The target is a LytTR family transcriptional regulator from Alphaproteobacteria.

Target sequence: MAPRPKFLDRLPPRLYGAALYAVEAQDHYLQVYTSRGTDLILLRMSDAIDELGGIEGARVHRSWWIARSAIVKSIKTNGKAMLTLSGDLEVPVSRSYVRALRELGWI

Starting minibinder sequence: SKEEEEKMDRIYSLYDQAQNAFNSGRKNGNVEELEAAIQLFEEIEKEFIAIGNEEESRRFSYLLRQRRRYIRYYIREVRRKRRQ

Structure prediction before any mutation:
């Protein structure tokens, strides 16, 4: 039994049990996107990524981490990509991350 | 700036403390821990307004008010259950 990622303890109880889709950095806080809604938490993206280690996902942009299971489709243009995630969320993939995602088979 | 980063480190630490107090108070049904979480979120809001830009401060103040309202609701639920 894998331990529950520490990151999930930061979410309010209304989001317990929700599927995590993405985390977006905005200034000093993170917007968290889930199957049951969103929330804002005060945490650095680098710390969040460390705490998300038990969920299959990746940073795809300086401001975005996404869960693998949330990816619905992708569109590639000029060495960049745009992901559509569950919940109709659109997430940019910067050039520096596109190659890694392609090698993983995610896009 | 260096001074701004030190203030933010303190604010991140207070936020973690507030979350821990809320989680522990919920787990144990402990009203004093829940009230401590409310006071910590109030302190965080004051500190953050002094540092953040206008839009960031407005969004975060809204978040912190919602957190405090939820905790106050939960305190009433703990007290209601004790009367049973």
């Amino acid at each position: 039994m894998a331990p529950r990622p520490k990151f999930l303890d930061r979410l309010p109880p209304r989001l317990y049990g929700a599927a995590l889709y993405a985390v977006e950095a905005q200034d000093h806080y993170l917007q968290v996107y889930t199957s049951r809604g969103t929330d804002l938490i005060l945490l650095r993206m680098s710390d969040a990524i460390d705490e998300l280690g038990g969920i299959e996902g990746a940073r795809v942009h300086r401001s975005w981490w996404i869960a693998r299971s949330a990816i619905v489709k992708s569109i590639k243009t000029n060495g960049k990509a745009m992901l559509t995630l569950s919940g109709d969320l659109e997430v940019p993939v910067s050039r520096s991350y596109v190659r890694a995602l392609r090698e993983l088979g995610w896009i | 700036s260096k001074e701004e980063e030190e203030k933010m480190d303190r604010i991140y630490s207070l936020y973690d403390q507030a979350q821990n107090a809320f989680n522990s108070g919920r787990k144990n049904g402990n009203v004093e821990e829940l009230e401590a979480a409310i006071q910590l979120f109030e302190e965080i809001e004051k500190e953050f307004i002094a540092i953040g830009n206008e839009e960031e401060s407005r969004r975060f103040s809204y978040l912190l008010r919602q957190r405090r309202r939820y905790i106050r609701y939960y305190i009433r639920e703990v007290r209601r259950k004790r009367r049973q």

All structures and outcomes here are computed predictions, plausible but not confirmed by measurement.

## Tyr12 to Asp, Leu63 to Ile

Binder Tyr12, in helix 1, hydrogen bonds to the backbone of target His28 and lies against target Leu42, Leu43 and Arg44. Binder Leu63, in helix 3, touches target Leu40. Given Asp and Ile at these positions, the design is expected to fall far short of the starting sequence in binding. It has no reliable placement on the target. Replacing an aromatic ring with a short acid beside leucines is the likelier cause, though neither substitution is tested alone. The starting sequence remains the working design.

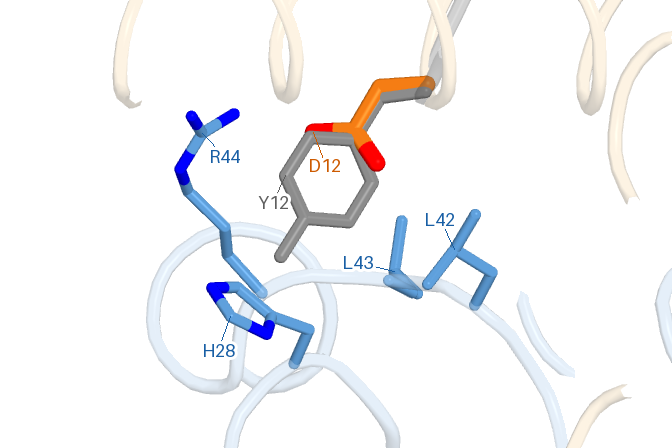
Tyr12 (gray) to Asp (orange), laid onto the earlier pose, with target His28, Leu42, Leu43 and Arg44 in blue. Only one of the repeated predictions is pictured each time, with dashes for its possible hydrogen bonds; the text goes by what most predictions agree on, which may be fewer bonds.

## Ile11 to Gln, Tyr70 to Gly

Binder Ile11, in helix 1, grazes target Leu42, while Tyr70, in helix 3, rests on target Pro13. If both substitutions are made, binding is likely to be comparable. The binder sits differently, with Gln11 making no lasting contact and Gly70 just reaching target Leu42. The new placement may compensate for the lost ring. Neither substitution is kept.

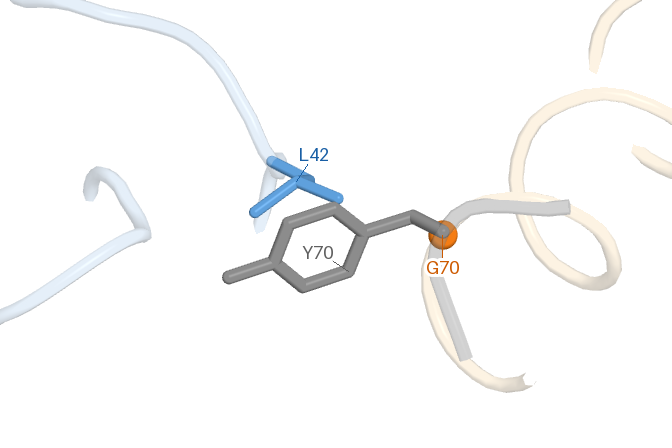
Tyr70 to Gly near target Leu42, with the old binder laid onto the new pose.

## Arg26 to Met

Binder Arg26, in helix 1, hydrogen bonds to target Tyr16. The Met variant shows essentially unchanged predicted binding. Met26 has no stable partner, but contacts appear elsewhere, including a hydrogen bond from binder Glu4 to target His28. The bond to Tyr16 seems dispensable. The working design is unchanged.

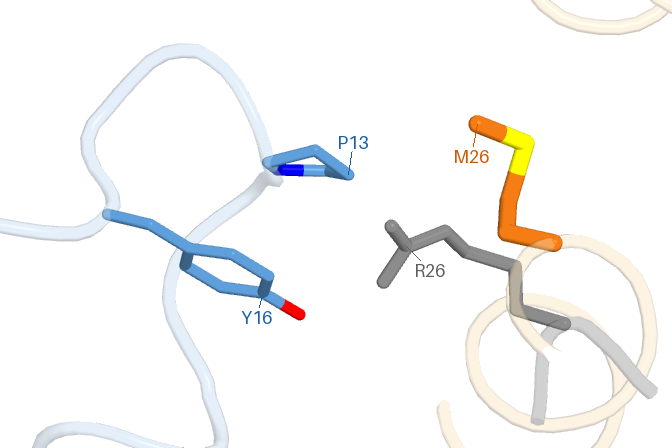
Arg26 to Met, with target Pro13 and Tyr16.

## Asp9 to Glu, Glu56 to Ala

Binder Asp9, in helix 1, forms a salt bridge with target Arg44. Glu56, in helix 3, lies along the target loop from Asp27 to Tyr29 and hydrogen bonds to the backbone and side chain of His28. Given both substitutions, the design is expected to bind less well than the working design. No dependable complex emerges. Losing the loop contacts may outweigh removing a negative charge near target Asp27, but this pair cannot separate the two positions. Both substitutions are dropped.

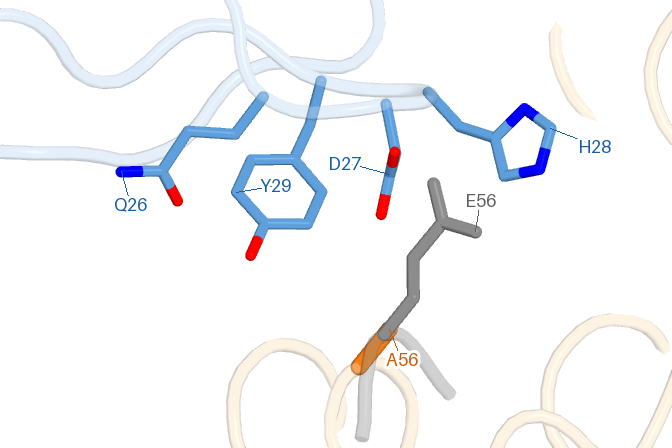
Glu56 to Ala, with target Gln26, Asp27, His28 and Tyr29.

## Glu56 to Pro, Arg67 to Glu

Binder Glu56 holds the target's His28 loop. Arg67, further along helix 3, meets a target strand through a salt bridge to Asp39 and a hydrogen bond to the Leu40 backbone. If they become Pro and Glu, binding is likely to be similar. Pro56 leans on target Tyr29, and Glu67 only brushes target Pro12. The contacts do not explain why losing these polar interactions is tolerated. Neither substitution is kept.

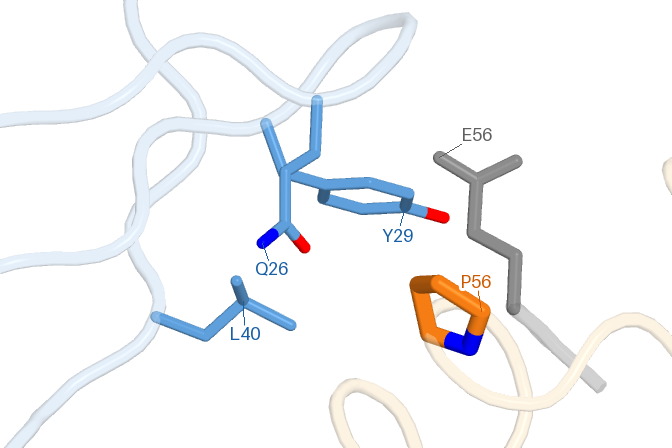
Glu56 to Pro, with target Gln26, Tyr29 and Leu40 and the old binder laid onto the new pose.

## Met8 to Gln

Binder Met8, in helix 1, sits against target His28. The Gln variant shows improved predicted binding and becomes the working design. Gln8 only skims target His28 and Arg44, but binder Ile51 now touches His28 and hydrogen bonds to it through its own backbone. Binder Phe48 also reaches target Leu42. Although some other contacts are lost, removing Met may let His28 settle against helix 2.

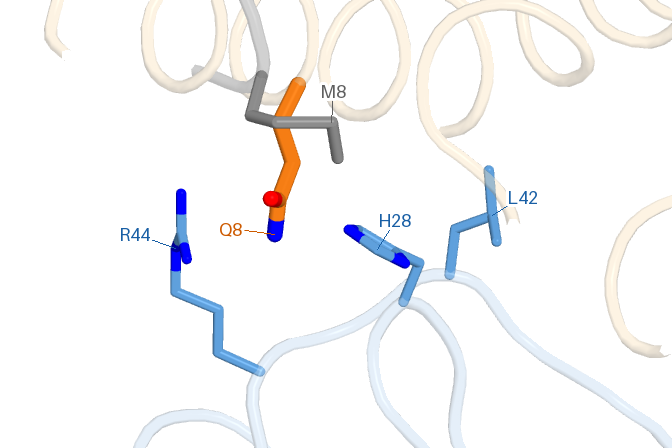
Met8 to Gln, with target His28, Leu42 and Arg44.

## Glu56 to Ala

In the working design, binder Glu56 hydrogen bonds to the backbone of target Asp27 as well as to His28. Given Ala alone, the design is expected to fall far short in binding, and it is discarded. No convincing bound arrangement remains. Ala probably gives up the hold on this loop and offers little in exchange, which could also account for the earlier result alongside Asp9 to Glu.

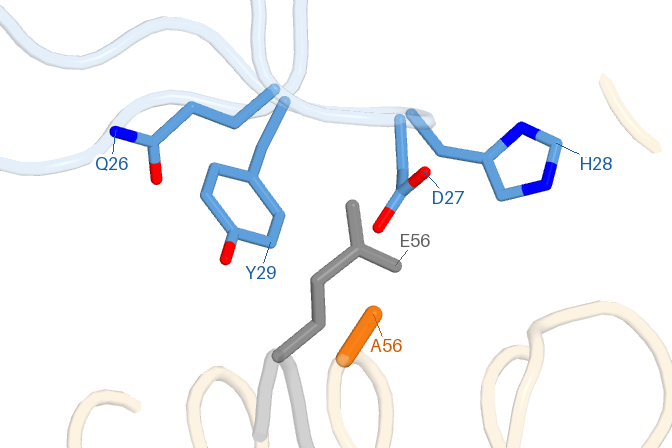
Glu56 to Ala beside target Gln26, Asp27, His28 and Tyr29.

## Ile11 to Leu, Arg59 to Ser

Binder Ile11 lightly touches target Leu42. Arg59, in helix 3, hydrogen bonds to target Gln31 and lies against target Leu40. If both substitutions are made, binding is likely to be poorer. Leu11 behaves much like Ile, whereas Ser59 only grazes target Tyr29 and Leu40. Binder Tyr12 also loses its bond to the target His28 backbone. The short reach of Ser is a plausible cause, though it is not isolated. Both are dropped.

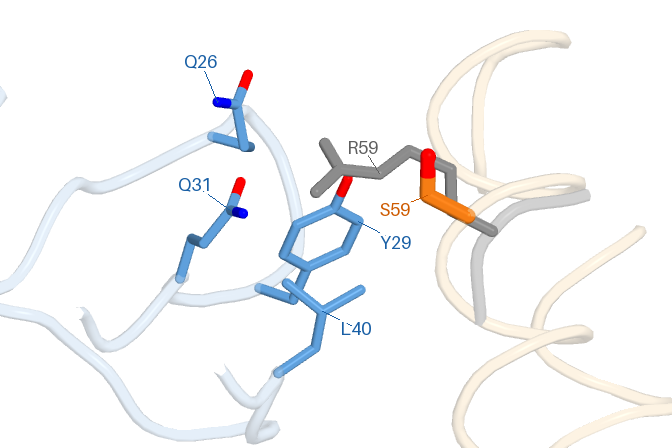
Arg59 to Ser, with target Gln26, Tyr29, Gln31 and Leu40.

## Glu56 to Trp

Binder Glu56 fits against target Asp27, His28 and Tyr29. The Trp variant shows greatly reduced predicted binding and is set aside. It cannot be placed reliably on the target. The bulky indole probably neither fits this loop nor reproduces the carboxylate's hydrogen bonds.

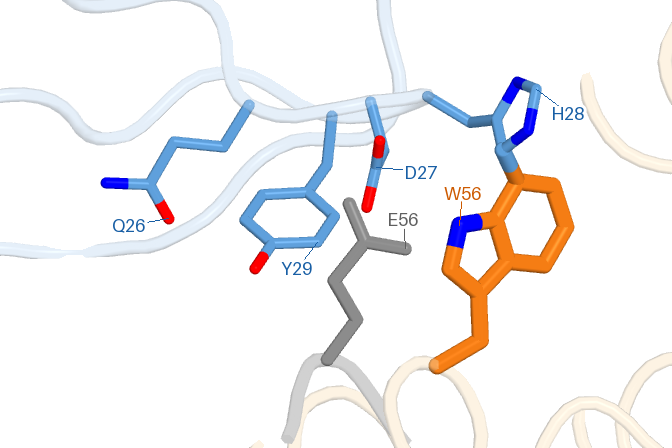
Glu56 to Trp, with target Gln26, Asp27, His28 and Tyr29.

## Ile51 to Glu

Binder Ile51, in helix 2, rests against target His28 and bonds to it through the binder backbone. Given Glu here, the design is expected to bind far less well, and its position on the target becomes uncertain. A carboxylate may be a poor replacement for a nonpolar surface, especially near a loop where target Asp27 and binder Glu56 already bring negative charge. Ile51 stays.

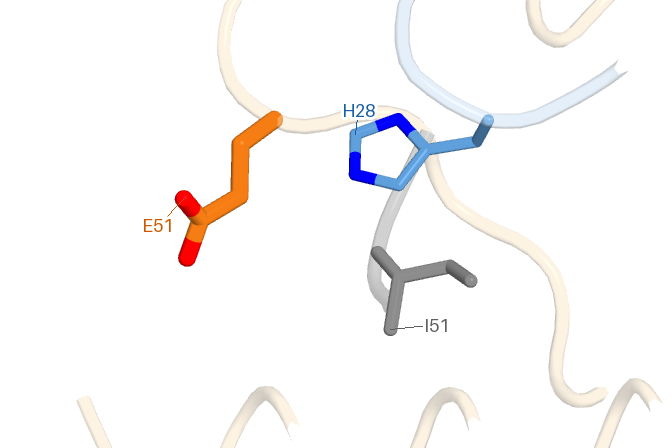
Ile51 to Glu, laid onto the earlier pose, with target His28.

## Phe60 to Val

Binder Phe60, in helix 3, contacts target Tyr29, Leu40 and Leu42. If it becomes Val, binding is likely to be much better, and this is the new working design. Val60 still meets Tyr29 and Leu42. Binder Tyr12 regains contact with target Arg44, and binder Gln19 lies against target Arg10 and hydrogen bonds to it. The smaller hydrophobic side chain may relieve crowding and let helix 1 seat more closely.

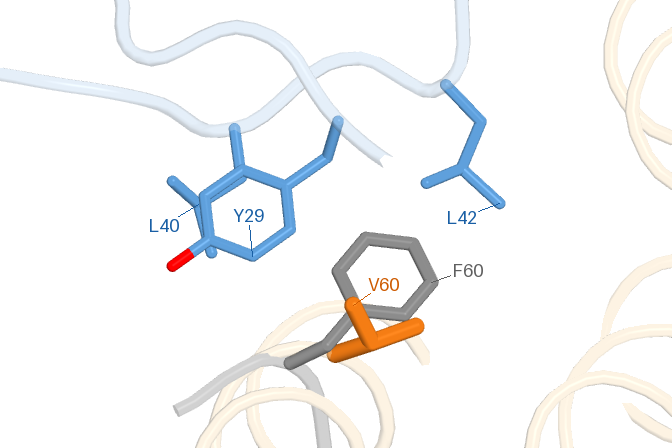
Phe60 to Val, with target Tyr29, Leu40 and Leu42.

## Glu56 to Val

Binder Glu56 still hydrogen bonds to target Asp27 and His28 and touches Tyr29. The Val variant shows sharply reduced binding in the prediction and is not kept. Val56 remains against His28 and Tyr29 but makes no hydrogen bonds there, and binder Tyr15 loses target Ile41. This suggests that the bonds matter, although the earlier Pro design, in a different background, manages without them.

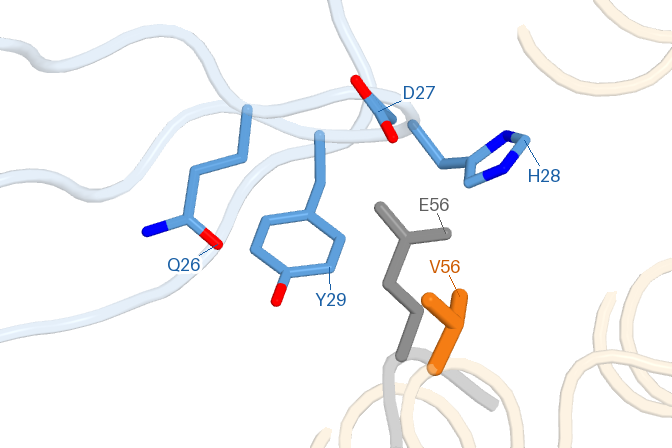
Glu56 to Val, with target Gln26, Asp27, His28 and Tyr29.

## Ile51 to Thr

Binder Ile51 now touches target His28 without the backbone hydrogen bond. Given Thr, the design is expected to trail the working design in binding. Thr51 makes no persistent contact, although binder Gln8 closes on His28. Together with the Glu result, this suggests a need for a sizeable nonpolar side chain. Ile51 is retained.

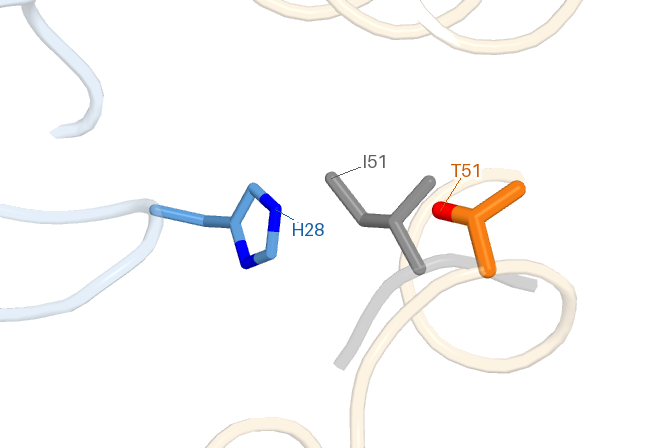
Ile51 to Thr, with target His28.

## Tyr15 to Phe

Binder Tyr15, in helix 1, covers target Ile41 and Leu42. If it becomes Phe, binding is likely to be better, and the substitution is carried forward. Phe15 keeps those contacts, so the ring may suit this hydrophobic patch better without its hydroxyl. Binder Gln19 shifts its hydrogen bonding from target Arg10 to the backbone of target Asp9, while binder Arg67 picks up the Arg10 backbone.

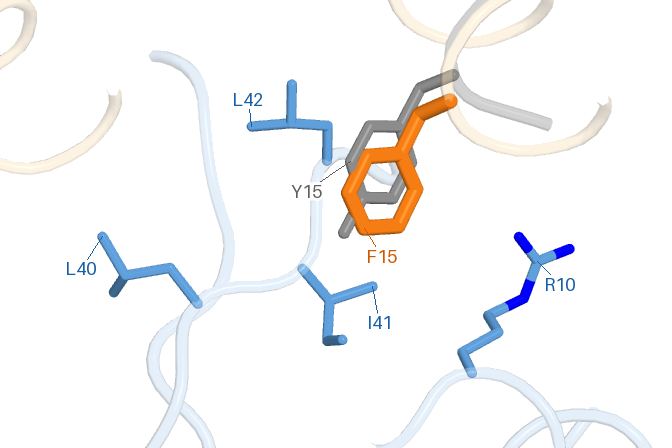
Tyr15 to Phe, with target Arg10, Leu40, Ile41 and Leu42.

## Gln19 to Val, Leu63 to Met

Binder Gln19, in helix 1, bonds to the target Asp9 backbone and touches target Arg10. Binder Leu63 meets target Asp39 and Leu40. The double variant shows improved modelled binding and becomes the working design. Val19 stays against Arg10 without the hydrogen bond, and Met63 lies on Leu40. Val may suit the aliphatic stretch of arginine, and flexible Met may adapt to the strand, but neither can be credited alone.

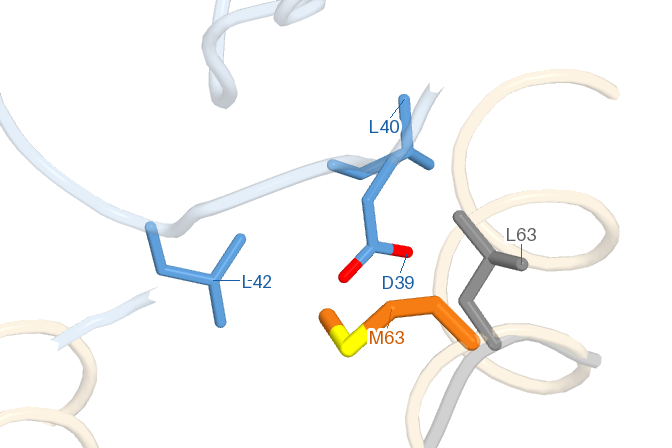
Leu63 to Met, with target Asp39, Leu40 and Leu42.

## Arg26 to Tyr

Binder Arg26 now rests against target Tyr16. Given Tyr, the design is expected to roughly equal the working design in binding. Tyr26 keeps that contact, and binder Phe48 regains target Leu42. As with Met, side chain identity seems to matter little here. Arg26 stays.

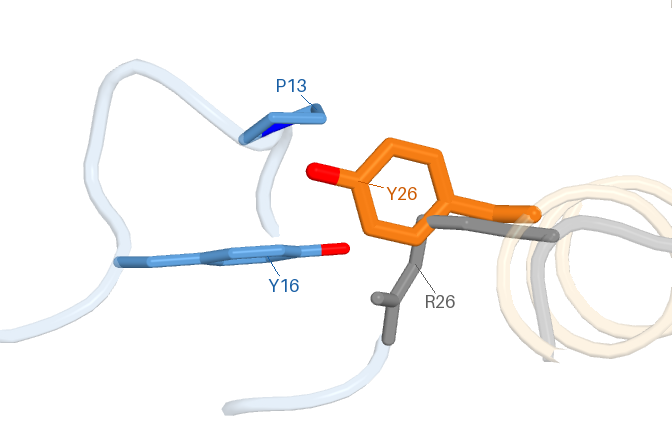
Arg26 to Tyr, with target Pro13 and Tyr16.

## Asp9 to Glu

Binder Asp9 forms a salt bridge with target Arg44. If it is lengthened to Glu, binding is likely to be comparable. Glu9 makes only glancing contact with Arg44, so the bridge appears to add little. This supports Glu56 to Ala as the cause of their earlier joint result. The substitution is not kept.

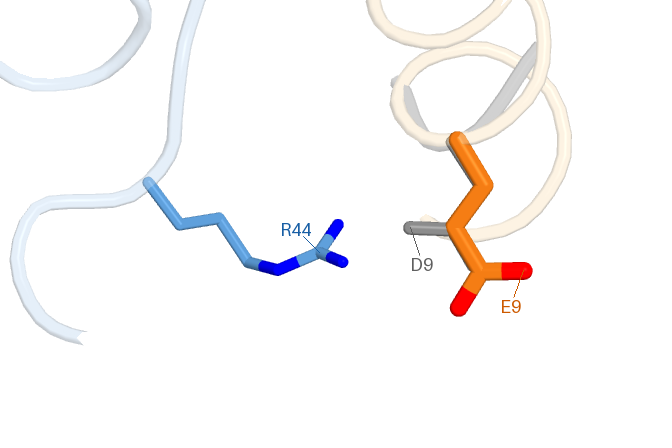
Binder Asp9 to Glu, with target Arg44.

## The best design

The best design carries Met8 to Gln, Tyr15 to Phe, Gln19 to Val, Phe60 to Val and Leu63 to Met. It is predicted to bind far better than the starting sequence, with a confidently modelled interface.

Final sequence: SKEEEEKQDRIYSLFDQAVNAFNSGRKNGNVEELEAAIQLFEEIEKEFIAIGNEEESRRVSYMLRQRRRYIRYYIREVRRKRRQ

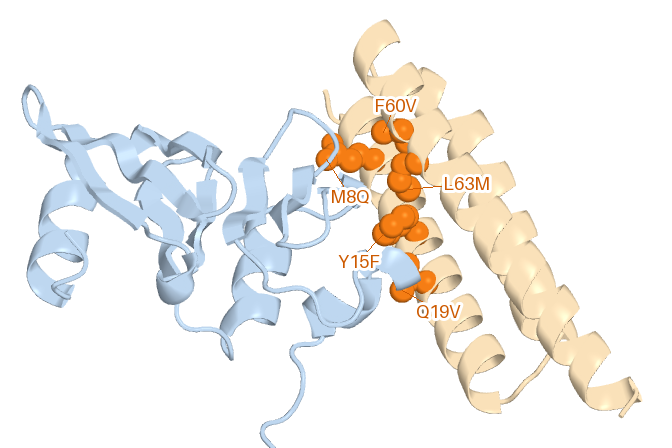
The final complex, with the target pale blue, the binder pale orange and side chains that differ from the start as orange spheres.

## What this target wants

The predictions favor nonpolar cover for target Leu40 through Leu43 and Tyr29. On the binder, that means Tyr at 12, which also bonds to the target His28 backbone, Phe over Tyr at 15, and compact Val over Phe at 60. Val19 against target Arg10 and Met63 against target Leu40 are favored as a pair.

At the target's His28 loop, they favor hydrogen-bonding Glu at binder position 56, nonpolar Ile at 51, and Gln over Met at 8. Binder Asp9, Asp16 and Arg67 form salt bridges with target Arg44, Arg10 and Asp39, respectively. However, position 9 tolerates Glu, Arg67 is replaced without clear cost in one pair, and Asp16 is untested. Position 26 accepts Met or Tyr.

The predictions argue against Ala, Val or Trp at binder position 56, despite the charge on nearby target Asp27, and against Glu or Thr at 51. Asp at 12 and Ser at 59 also look best avoided, though each is seen only alongside another substitution.